The starting design is an antibody Fv set against an archaeal DUF3892 domain-containing protein.

Target: MTDKWADYLISAVKYNEKKYHIIKVRSHEDIGDKVGPSFEESRKTVVSNLKKGKTYCTIIMKEKWTKGAPIKIVQINGKEFIKTYSNNKEEDNLGELQEL

Starting design: VH: QVQLKESGPGLVAPSQSLSITCTVSGFSLTDYAVHWVRQPPGKGLEWLGVIEDGGNKVYNSALMSRLSINRDNSKSQVFLKLNSLQTDDTAIYYCARDKRPHPLVFAYWGQGTLVTVSA VL: DIQMTQSPASLSASVGETVTITCRASENVYLRLAWYQHKQGKSPQLLVYNTDKLAEGVPSRFSGSGSGTQFSLKINSLQPEDFGSYYCQHDYGERLTFGGGTKLEIK

Folding the sequences together gives this model.
Amino acid sequence: MTDKWADYLISAVKYNEKKYHIIKVRSHEDIGDKVGPSFEESRKTVVSNLKKGKTYCTIIMKEKWTKGAPIKIVQINGKEFIKTYSNNKEEDNLGELQEL
Amino acid sequence: QVQLKESGPGLVAPSQSLSITCTVSGFSLTDYAVHWVRQPPGKGLEWLGVIEDGGNKVYNSALMSRLSINRDNSKSQVFLKLNSLQTDDTAIYYCARDKRPHPLVFAYWGQGTLVTVSA
Amino acid sequence: DIQMTQSPASLSASVGETVTITCRASENVYLRLAWYQHKQGKSPQLLVYNTDKLAEGVPSRFSGSGSGTQFSLKINSLQPEDFGSYYCQHDYGERLTFGGGTKLEIK
Repeated sequence: MTDKWADYLISAVKYNEKKYHIIKVRSHEDIGDKVGPSFEESRKTVVSNLKKGKTYCTIIMKEKWTKGAPIKIVQINGKEFIKTYSNNKEEDNLGELQEL
Repeated sequence: QVQLKESGPGLVAPSQSLSITCTVSGFSLTDYAVHWVRQPPGKGLEWLGVIEDGGNKVYNSALMSRLSINRDNSKSQVFLKLNSLQTDDTAIYYCARDKRPHPLVFAYWGQGTLVTVSA
Repeated sequence: DIQMTQSPASLSASVGETVTITCRASENVYLRLAWYQHKQGKSPQLLVYNTDKLAEGVPSRFSGSGSGTQFSLKINSLQPEDFGSYYCQHDYGERLTFGGGTKLEIK
């Protein structure tokens, strides 16, 4: 089958009130030829999985699920953030996703 | 069949710019990240940077003021440009494709092209 | 940036021996560590990713282990085709670095 985009895919995000910290995400297992059923998981779980070598990318629904960008851990001033790109801000940022 | 092939100038003078083309086949540049790695003579491998499938770029922090990576998806080509060459930029230059689902691990490599920076 | 220090820098061993090459990271990279083989005149080849996962087609005499800042590549029953250089590489964060390499010479 086709190579999967990542081990897990994130379709939506809930930030804290000030929008600098992720509380939880809506995730899916990448099954290769389709996006698996959704489940919610905490920021802590996402970070733990990334550290264990699991990979994540964002996905966006247009006419069909479309691959977004890889999610990385970025350290800024000794703190860990999860981002799709580095912007030197001390905040999580998964780009343009649906808010939970 | 996944293939990558580097094409470069061979010999370049100091202070000039280096341009290397990585031509790929067997996959689309919009689906996979392509990395650049070099090896100076007698030394180890050095990662230079990446252009991700979505077009985002990340560069080696020591080289980022001199380095750029671009691509032409319709021609299946990735370009490396390194400005203000010095003799210690002499190296074999490789392009490499990721191992999905691991975008920072390199499963496929080009054969490499030697670039010598000499007066 | 995270520095990767490999040891030994060079190593000689006989066919049939077991060797271990080590890699130390200046910061915790958790399990995000790969190993490559690079023979003179050829392109690098992926051996191990995510610390202990063998790449497709790599003989089972190769194995990786470790976590955090300390990692090892073990080659059991060394074969003549195993000579060459070996590099570790972390992929924690957005930038990656290679170790300085270990040159393995077969007696």

H: and L: mark the antibody's heavy and light chains, and target residues have no prefix. Numbering is sequential along each chain.

CDR-H3 lies against the target's N-terminal loop, D3 to A6, and strand residue T55, while acidic side chains in CDR-H2 pair with K67 and K72. CDR-L1 meets the helix end at L50 to K52, and CDR-L3 reaches strand residues I73, Q75 and E80. All structures and binding changes are computed rather than measured, reflecting how a structure prediction model rates each interface.

## Mutant 1

H:P101 rests against K4 and A6, and its backbone hydrogen-bonds to T55. What does H:P101L do?

Prediction: Predicted affinity decreases sharply, and no reliable pose emerges. Proline's compact, rigid ring probably shapes CDR-H3 in a way leucine cannot.

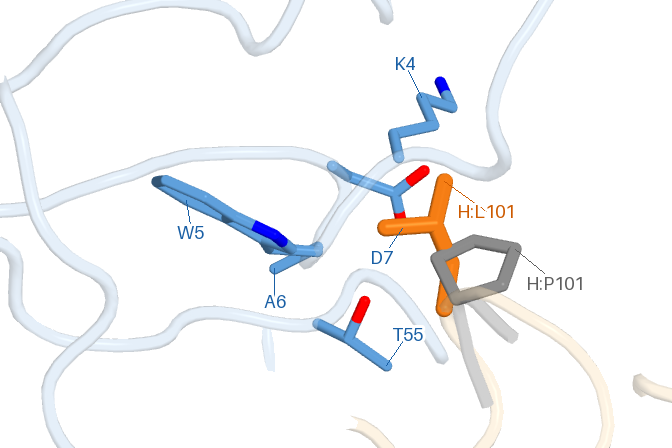
H:P101L overlaid on the parent pose near K4, A6 and T55, with the old side chain gray, the new one orange and target residues blue. In every panel, a dashed line is a polar contact in that particular model; the discussion ignores those that don't recur across predictions.

## Mutant 2

H:D53 forms a salt bridge with K67 and L:L31 contacts K51 and K52, while H:N56 grazes T84 and L:E94 grazes K72, I73 and S86. How does H:D53W + H:N56S + L:L31F + L:E94D fare?

Prediction: The set is predicted to be harmless but no better, so it is not kept. H:W53 lies against K67, A69 and P70, and L:D94 hydrogen-bonds to S86. These gains may offset the lost salt bridge.

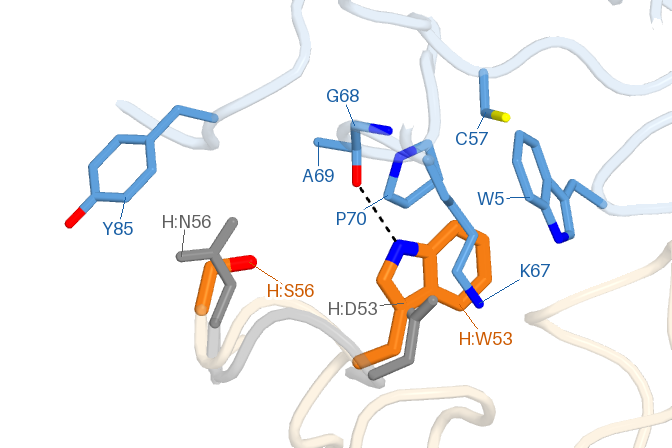
H:D53W + H:N56S beside K67, A69, P70 and Y85.

## Mutant 3

H:R97 pairs with D3, L:E27 brushes Q75, and L:Y30 and L:R32 hydrogen-bond to K51 and the L50 backbone, respectively. What follows from H:R97N + L:E27Q + L:Y30E + L:R32L?

Prediction: The mutant greatly underperforms in silico, with no dependable placement. Losing the arginines' polar contacts or the tyrosine ring could each contribute.

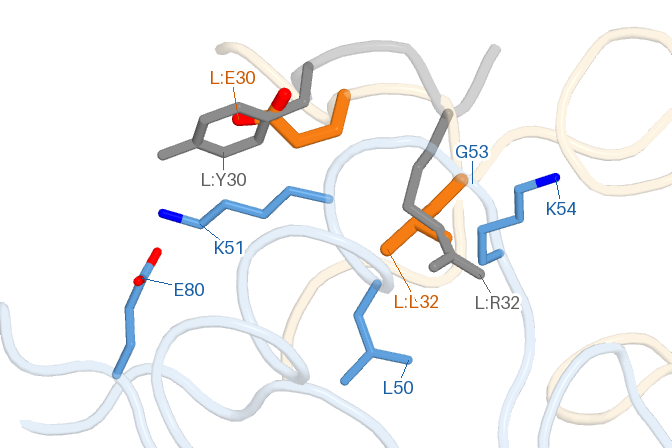
L:R32L + L:Y30E near L50, K51, K54 and E80.

## Mutant 4

H:R100 contacts D3 and W5, L:R32 bonds to the L50 backbone, H:V58 skims K72, and L:G93 skims I73. What about H:V58H + H:R100N + L:R32Y + L:G93Q?

Prediction: This is predicted to be very damaging, and the pose is uncertain. Asparagine may be too short to replace H:R100, though that change is not isolated.

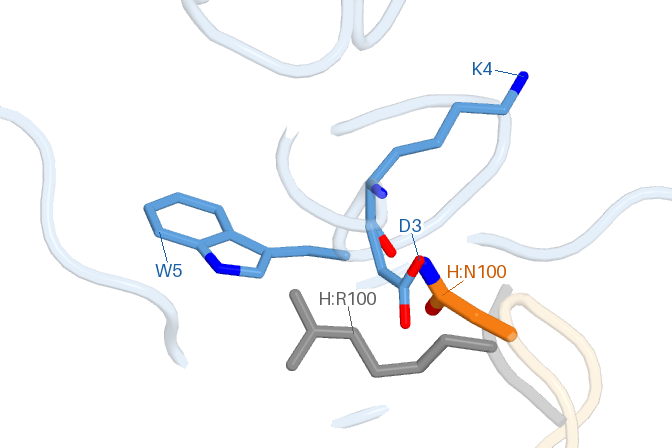
H:R100N overlaid on the parent pose beside D3, K4 and W5.

## Mutant 5

H:E52 pairs with K72, H:P101 sits against K4 and A6, H:P103 brushes T55, and L:L31 leans on K52. Where does H:E52D + H:P101G + H:P103F + L:L31G lead?

Prediction: A large decrease in predicted affinity follows, without a trustworthy pose. Removing both prolines plausibly loosens CDR-H3, and the shorter acid may reach K72 less easily.

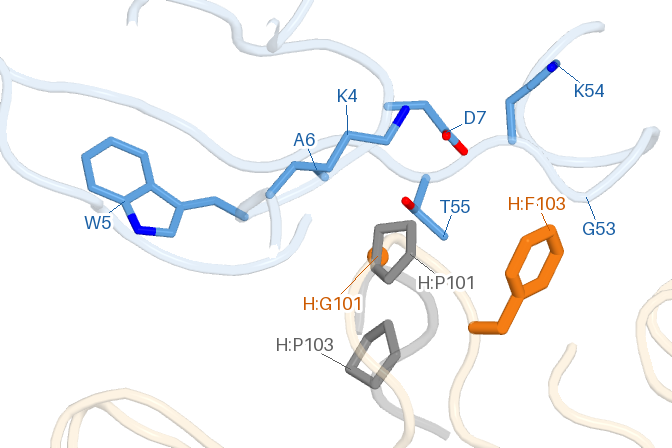
H:P101G + H:P103F overlaid on the parent pose near K4, A6 and T55.

## Mutant 6

H:Y32 hydrogen-bonds to D3, L:L31 contacts K51 and K52, and L:Y92 covers I73 while bonding to Q75 and E80. What is the effect of H:Y32R + L:L31F + L:Y92L?

Prediction: The combination is predicted to be very harmful. H:R32 gains a salt bridge to D3, but L:F31 only grazes the helix, and L:L92 keeps just the I73 contact. Since L:L31F also appears in the tolerated mutant 2, losing the ring and hydroxyl of L:Y92 is a likelier cause.

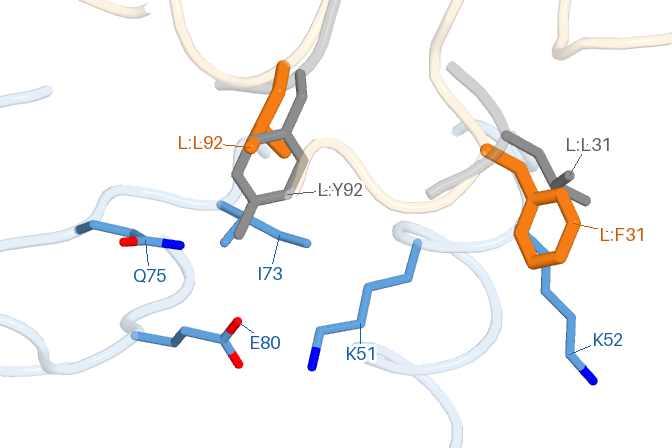
L:Y92L + L:L31F with K51, K52, I73, Q75 and E80.

## Mutant 7

L:L31 meets K51 and K52, whereas L:G93 and L:E94 make only glancing contact around I73. How does L:L31V + L:G93Y + L:E94D compare?

Prediction: It outperforms the parent sequence in silico and takes its place. L:Y93 lies across I73, Q75 and E80, hydrogen-bonding to the latter pair, and L:D94 meets V74 and bonds to S86. L:V31 keeps K52 but loses the backbone bond to K51. Fuller coverage of the strands probably helps, though no single change can be credited.

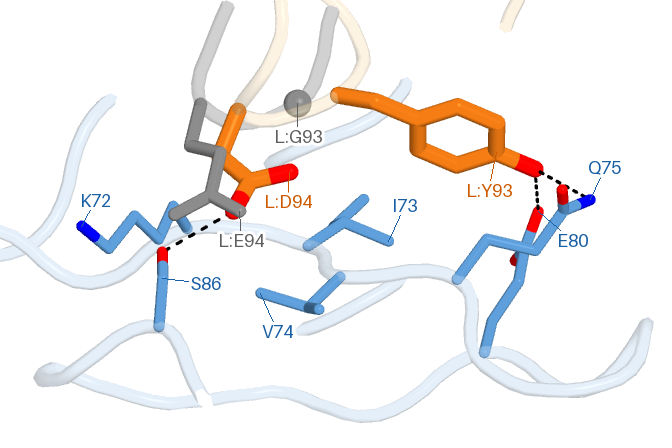
L:E94D + L:G93Y with I73, V74, Q75, E80 and S86.

## Mutant 8

H:E52 pairs with K72, H:N56 now bonds to Y85, L:E27 brushes Q75, and L:N50 bonds to the G53 backbone. What happens with H:E52H + H:N56I + L:E27H + L:N50H?

Prediction: Predicted affinity decreases steeply, leaving no clear pose. Mostly neutral histidine is probably a poor partner for K72, and isoleucine's side chain cannot hydrogen-bond.

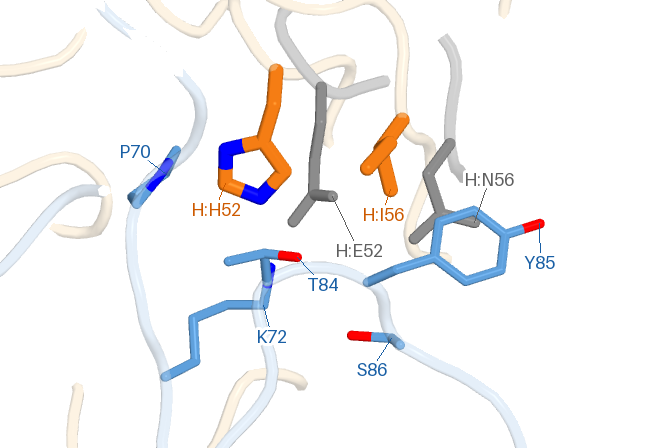
H:N56I + H:E52H near P70, K72, T84 and Y85.

## Mutant 9

L:Y92 now touches K51, I73 and E80, with a hydrogen bond to E80. What does L:Y92W bring?

Prediction: The change is predicted to be advantageous and joins the parent sequence. L:W92 nestles against L50, K51 and I73, so the larger ring probably fills the space between helix and strand better. Nearby, L:R32 gains a bond to the K54 backbone and L:D94 a backbone bond with I73, although L:Y30 loses its bond to K51.

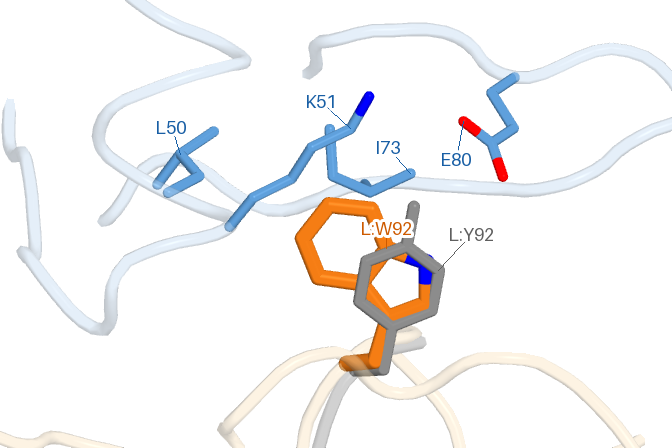
L:Y92W among L50, K51, I73 and E80.

## Mutant 10

H:R100 lies against W5 and K67, H:P103 against T55 and P70, L:W92 against L50, K51 and I73, and L:Y93 against I73, Q75 and E80. How does H:R100Q + H:P103I + L:W92Y + L:Y93R do?

Prediction: It underperforms badly in silico and cannot be placed reliably. Undoing the tryptophan likely costs something, and the other changes may add to the loss.

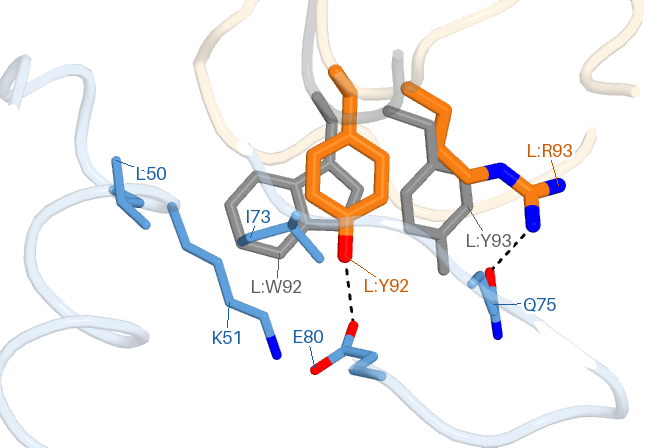
L:W92Y + L:Y93R beside L50, K51, I73, Q75 and E80.

## Mutant 11

H:N56 rests on Y85, H:P101 on K4 and A6, and L:Y30 on K51. What comes of H:N56G + H:P101F + L:Y30I?

Prediction: These changes are predicted to be highly damaging, and the contacts are unresolved. As in mutant 1, replacing the proline may be enough to explain it.

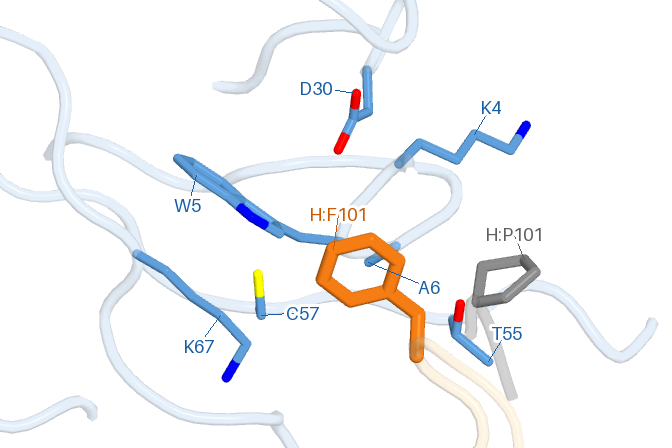
H:P101F overlaid on the parent pose near K4, W5, A6 and T55.

## Mutant 12

L:E27 skims Q75, L:Y30 leans on K51, and L:W92 spans L50, K51 and I73. What about L:E27T + L:Y30V + L:W92Y?

Prediction: Predicted affinity decreases greatly, with no settled pose. Shrinking both aromatic side chains around K51 probably removes useful packing.

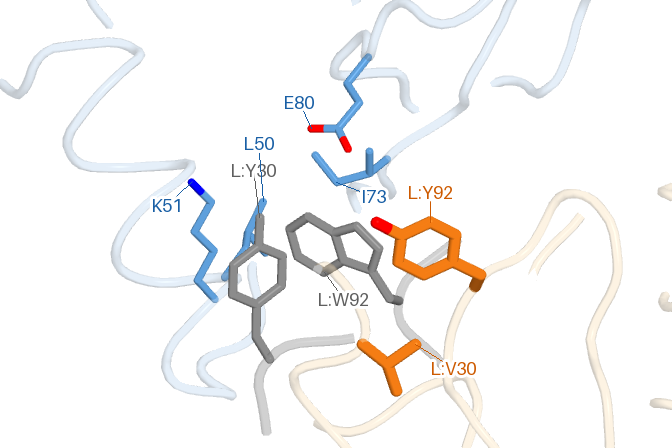
L:W92Y + L:Y30V overlaid on the parent pose by L50, K51 and I73.

## Mutant 13

H:D31, H:G54 and H:F106 have no consistent target contact, and L:V31 touches K52. What does H:D31S + H:G54I + H:F106I + L:V31R do?

Prediction: Predicted affinity increases, and all four changes are carried forward. H:I54 reaches A69, and L:R31 restores the backbone-to-backbone bond with K51. Either could help, as could indirect effects of H:S31 and H:I106, which still make no lasting contact.

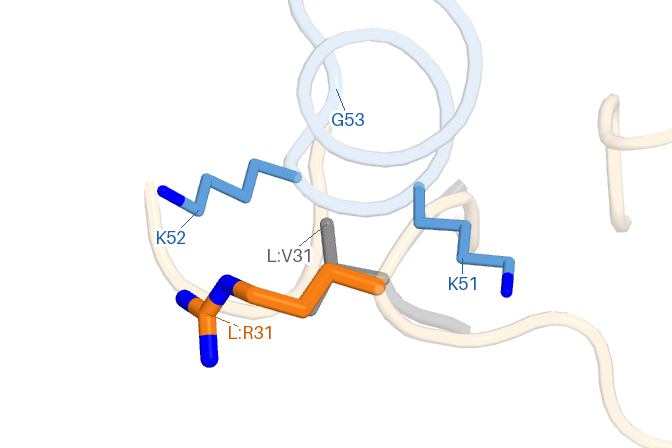
L:V31R next to K51, K52 and G53.

## Mutant 14

L:R32 hydrogen-bonds to the L50 and K54 backbones, L:Y93 to Q75 and E80, and L:D94 to I73 and S86. How does L:R32N + L:Y93W + L:D94Q fare?

Prediction: The mutant underperforms in silico by a wide margin, and its placement is unclear. Asparagine lacks arginine's reach and tryptophan lacks tyrosine's hydroxyl, so the hydrogen-bond network may unravel.

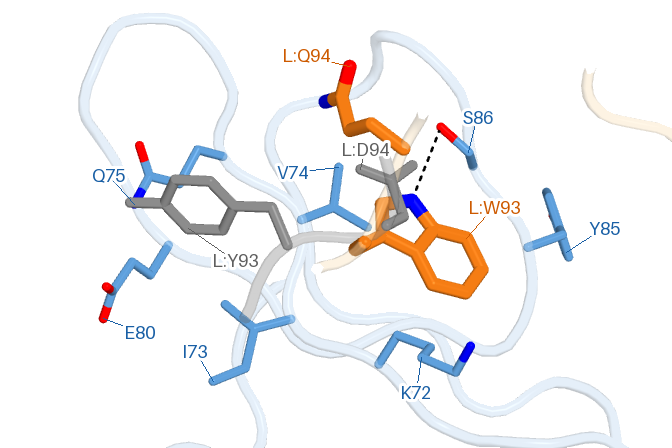
L:Y93W + L:D94Q near I73, V74, Q75, E80 and S86.

## Mutant 15

H:P101 sits against K4 and A6, while L:R31 and L:R32 bond to the backbone around the helix end. What results from H:P101D + L:R31Y + L:R32Y?

Prediction: The set is predicted to be strongly harmful. H:D101 keeps the T55 bond but leaves K4 and A6, and L:Y31 trades the K51 bond for contact with K52. L:Y32 preserves the bonds to L50 and K54, so suspicion falls more on the lost proline, with the added acid another possible cost.

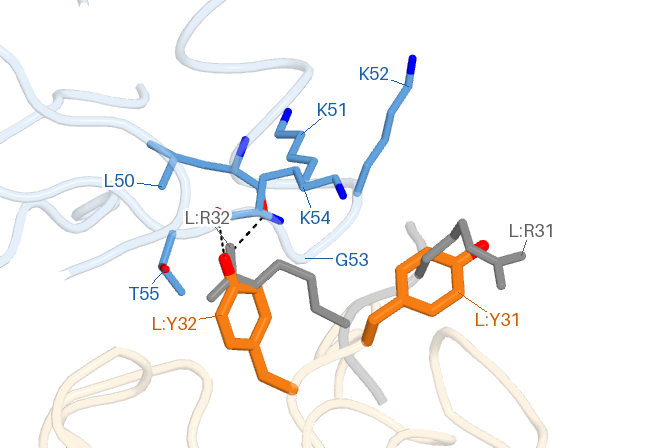
L:R32Y + L:R31Y alongside L50, K51, K52, G53 and K54.

## Mutant 16

The ring of L:Y30 lies along K51. What happens with L:Y30R?

Prediction: This change alone is predicted to be severely damaging, and no credible pose remains. It probably replaces good packing on lysine's hydrocarbon stem with repulsion between positive charges.

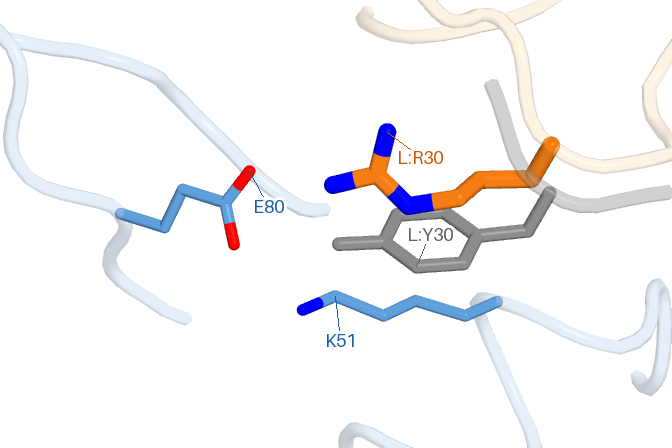
L:Y30R near K51 and E80.

## Mutant 17

With L:Y30 again lying along K51, what happens with L:Y30W?

Prediction: Tryptophan is predicted to be tolerated, without a gain, so the parent sequence stays. L:W30 still rests on K51, although L:W92 loses a hydrogen bond to E80. Either aromatic face seems to suit this lysine.

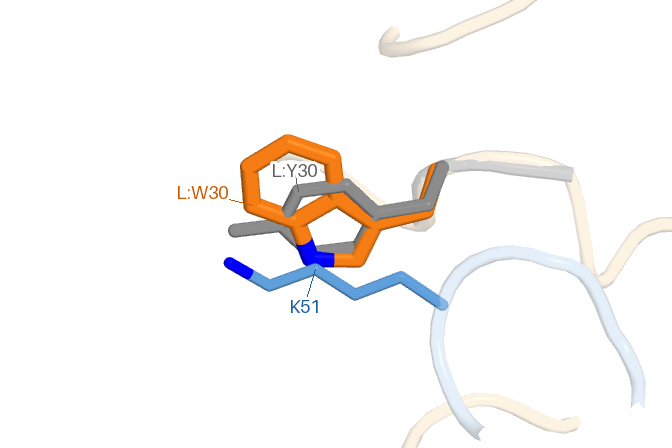
L:Y30W beside K51.

## Mutant 18

H:Y32 grazes D3, H:R100 bonds to the D3 and K4 backbones, L:R32 to those of L50 and K54, and L:Y93 to Q75 and E80. Where does H:Y32V + H:R100S + L:R32Y + L:Y93W lead?

Prediction: Predicted affinity decreases markedly, and the pose is undetermined. Serine's short reach and the missing L:Y93 hydroxyl are plausible causes that cannot be separated here.

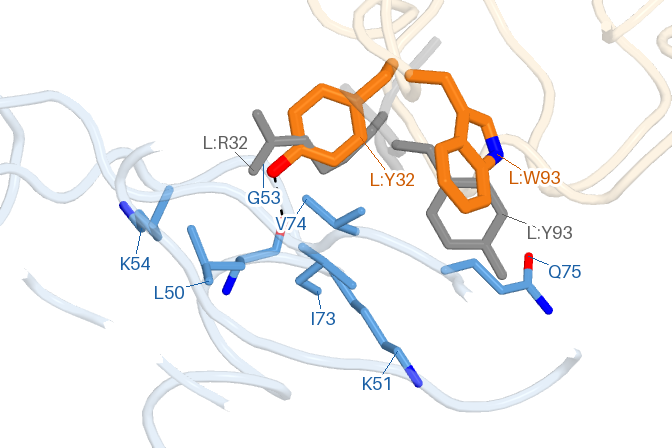
L:R32Y + L:Y93W with L50, K54, I73 and Q75.

## The resulting design

Mutant 13 is the best design overall and far outperforms the start in silico, with a confidently modelled interface. It carries H:D31S + H:G54I + H:F106I + L:L31R + L:Y92W + L:G93Y + L:E94D.

Final design: VH: QVQLKESGPGLVAPSQSLSITCTVSGFSLTSYAVHWVRQPPGKGLEWLGVIEDIGNKVYNSALMSRLSINRDNSKSQVFLKLNSLQTDDTAIYYCARDKRPHPLVIAYWGQGTLVTVSA VL: DIQMTQSPASLSASVGETVTITCRASENVYRRLAWYQHKQGKSPQLLVYNTDKLAEGVPSRFSGSGSGTQFSLKINSLQPEDFGSYYCQHDWYDRLTFGGGTKLEIK

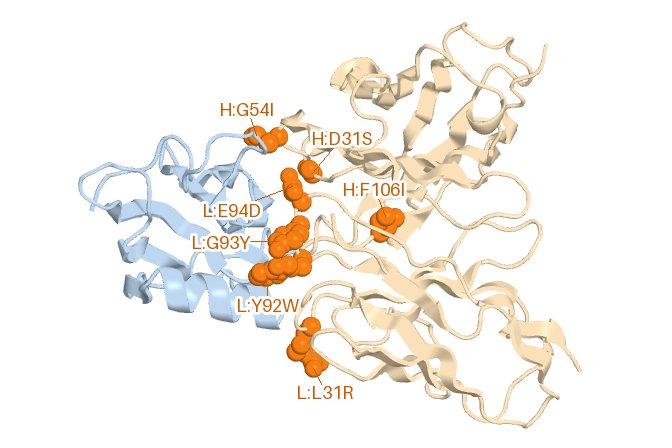
The final complex, with the target pale blue, the binder pale orange and side chains that differ from the start as orange spheres.

## What this target wants

The predictions favor aromatic light-chain residues over the helix end and neighboring strands. Single changes support tryptophan at L:92, against L50, K51 and I73, and tyrosine or tryptophan at L:30, along K51. In the heavy chain, they support keeping proline at H:101, against K4 and A6.

Grouped changes give less direct support to tyrosine at L:93 for Q75 and E80, aspartate at L:94 for S86, and isoleucine at H:54 for A69. They also favor retaining glutamate at H:52 opposite K72, and the long arginines at H:100 and L:32 that reach the target's backbone. L:31 accepts varied side chains, perhaps because its bond to K51 uses the backbone.

The predictions argue against replacing H:P101, putting a positive charge at L:30, or shrinking the aromatic side chains around K51. A new salt bridge elsewhere should not be expected to make up for that lost packing.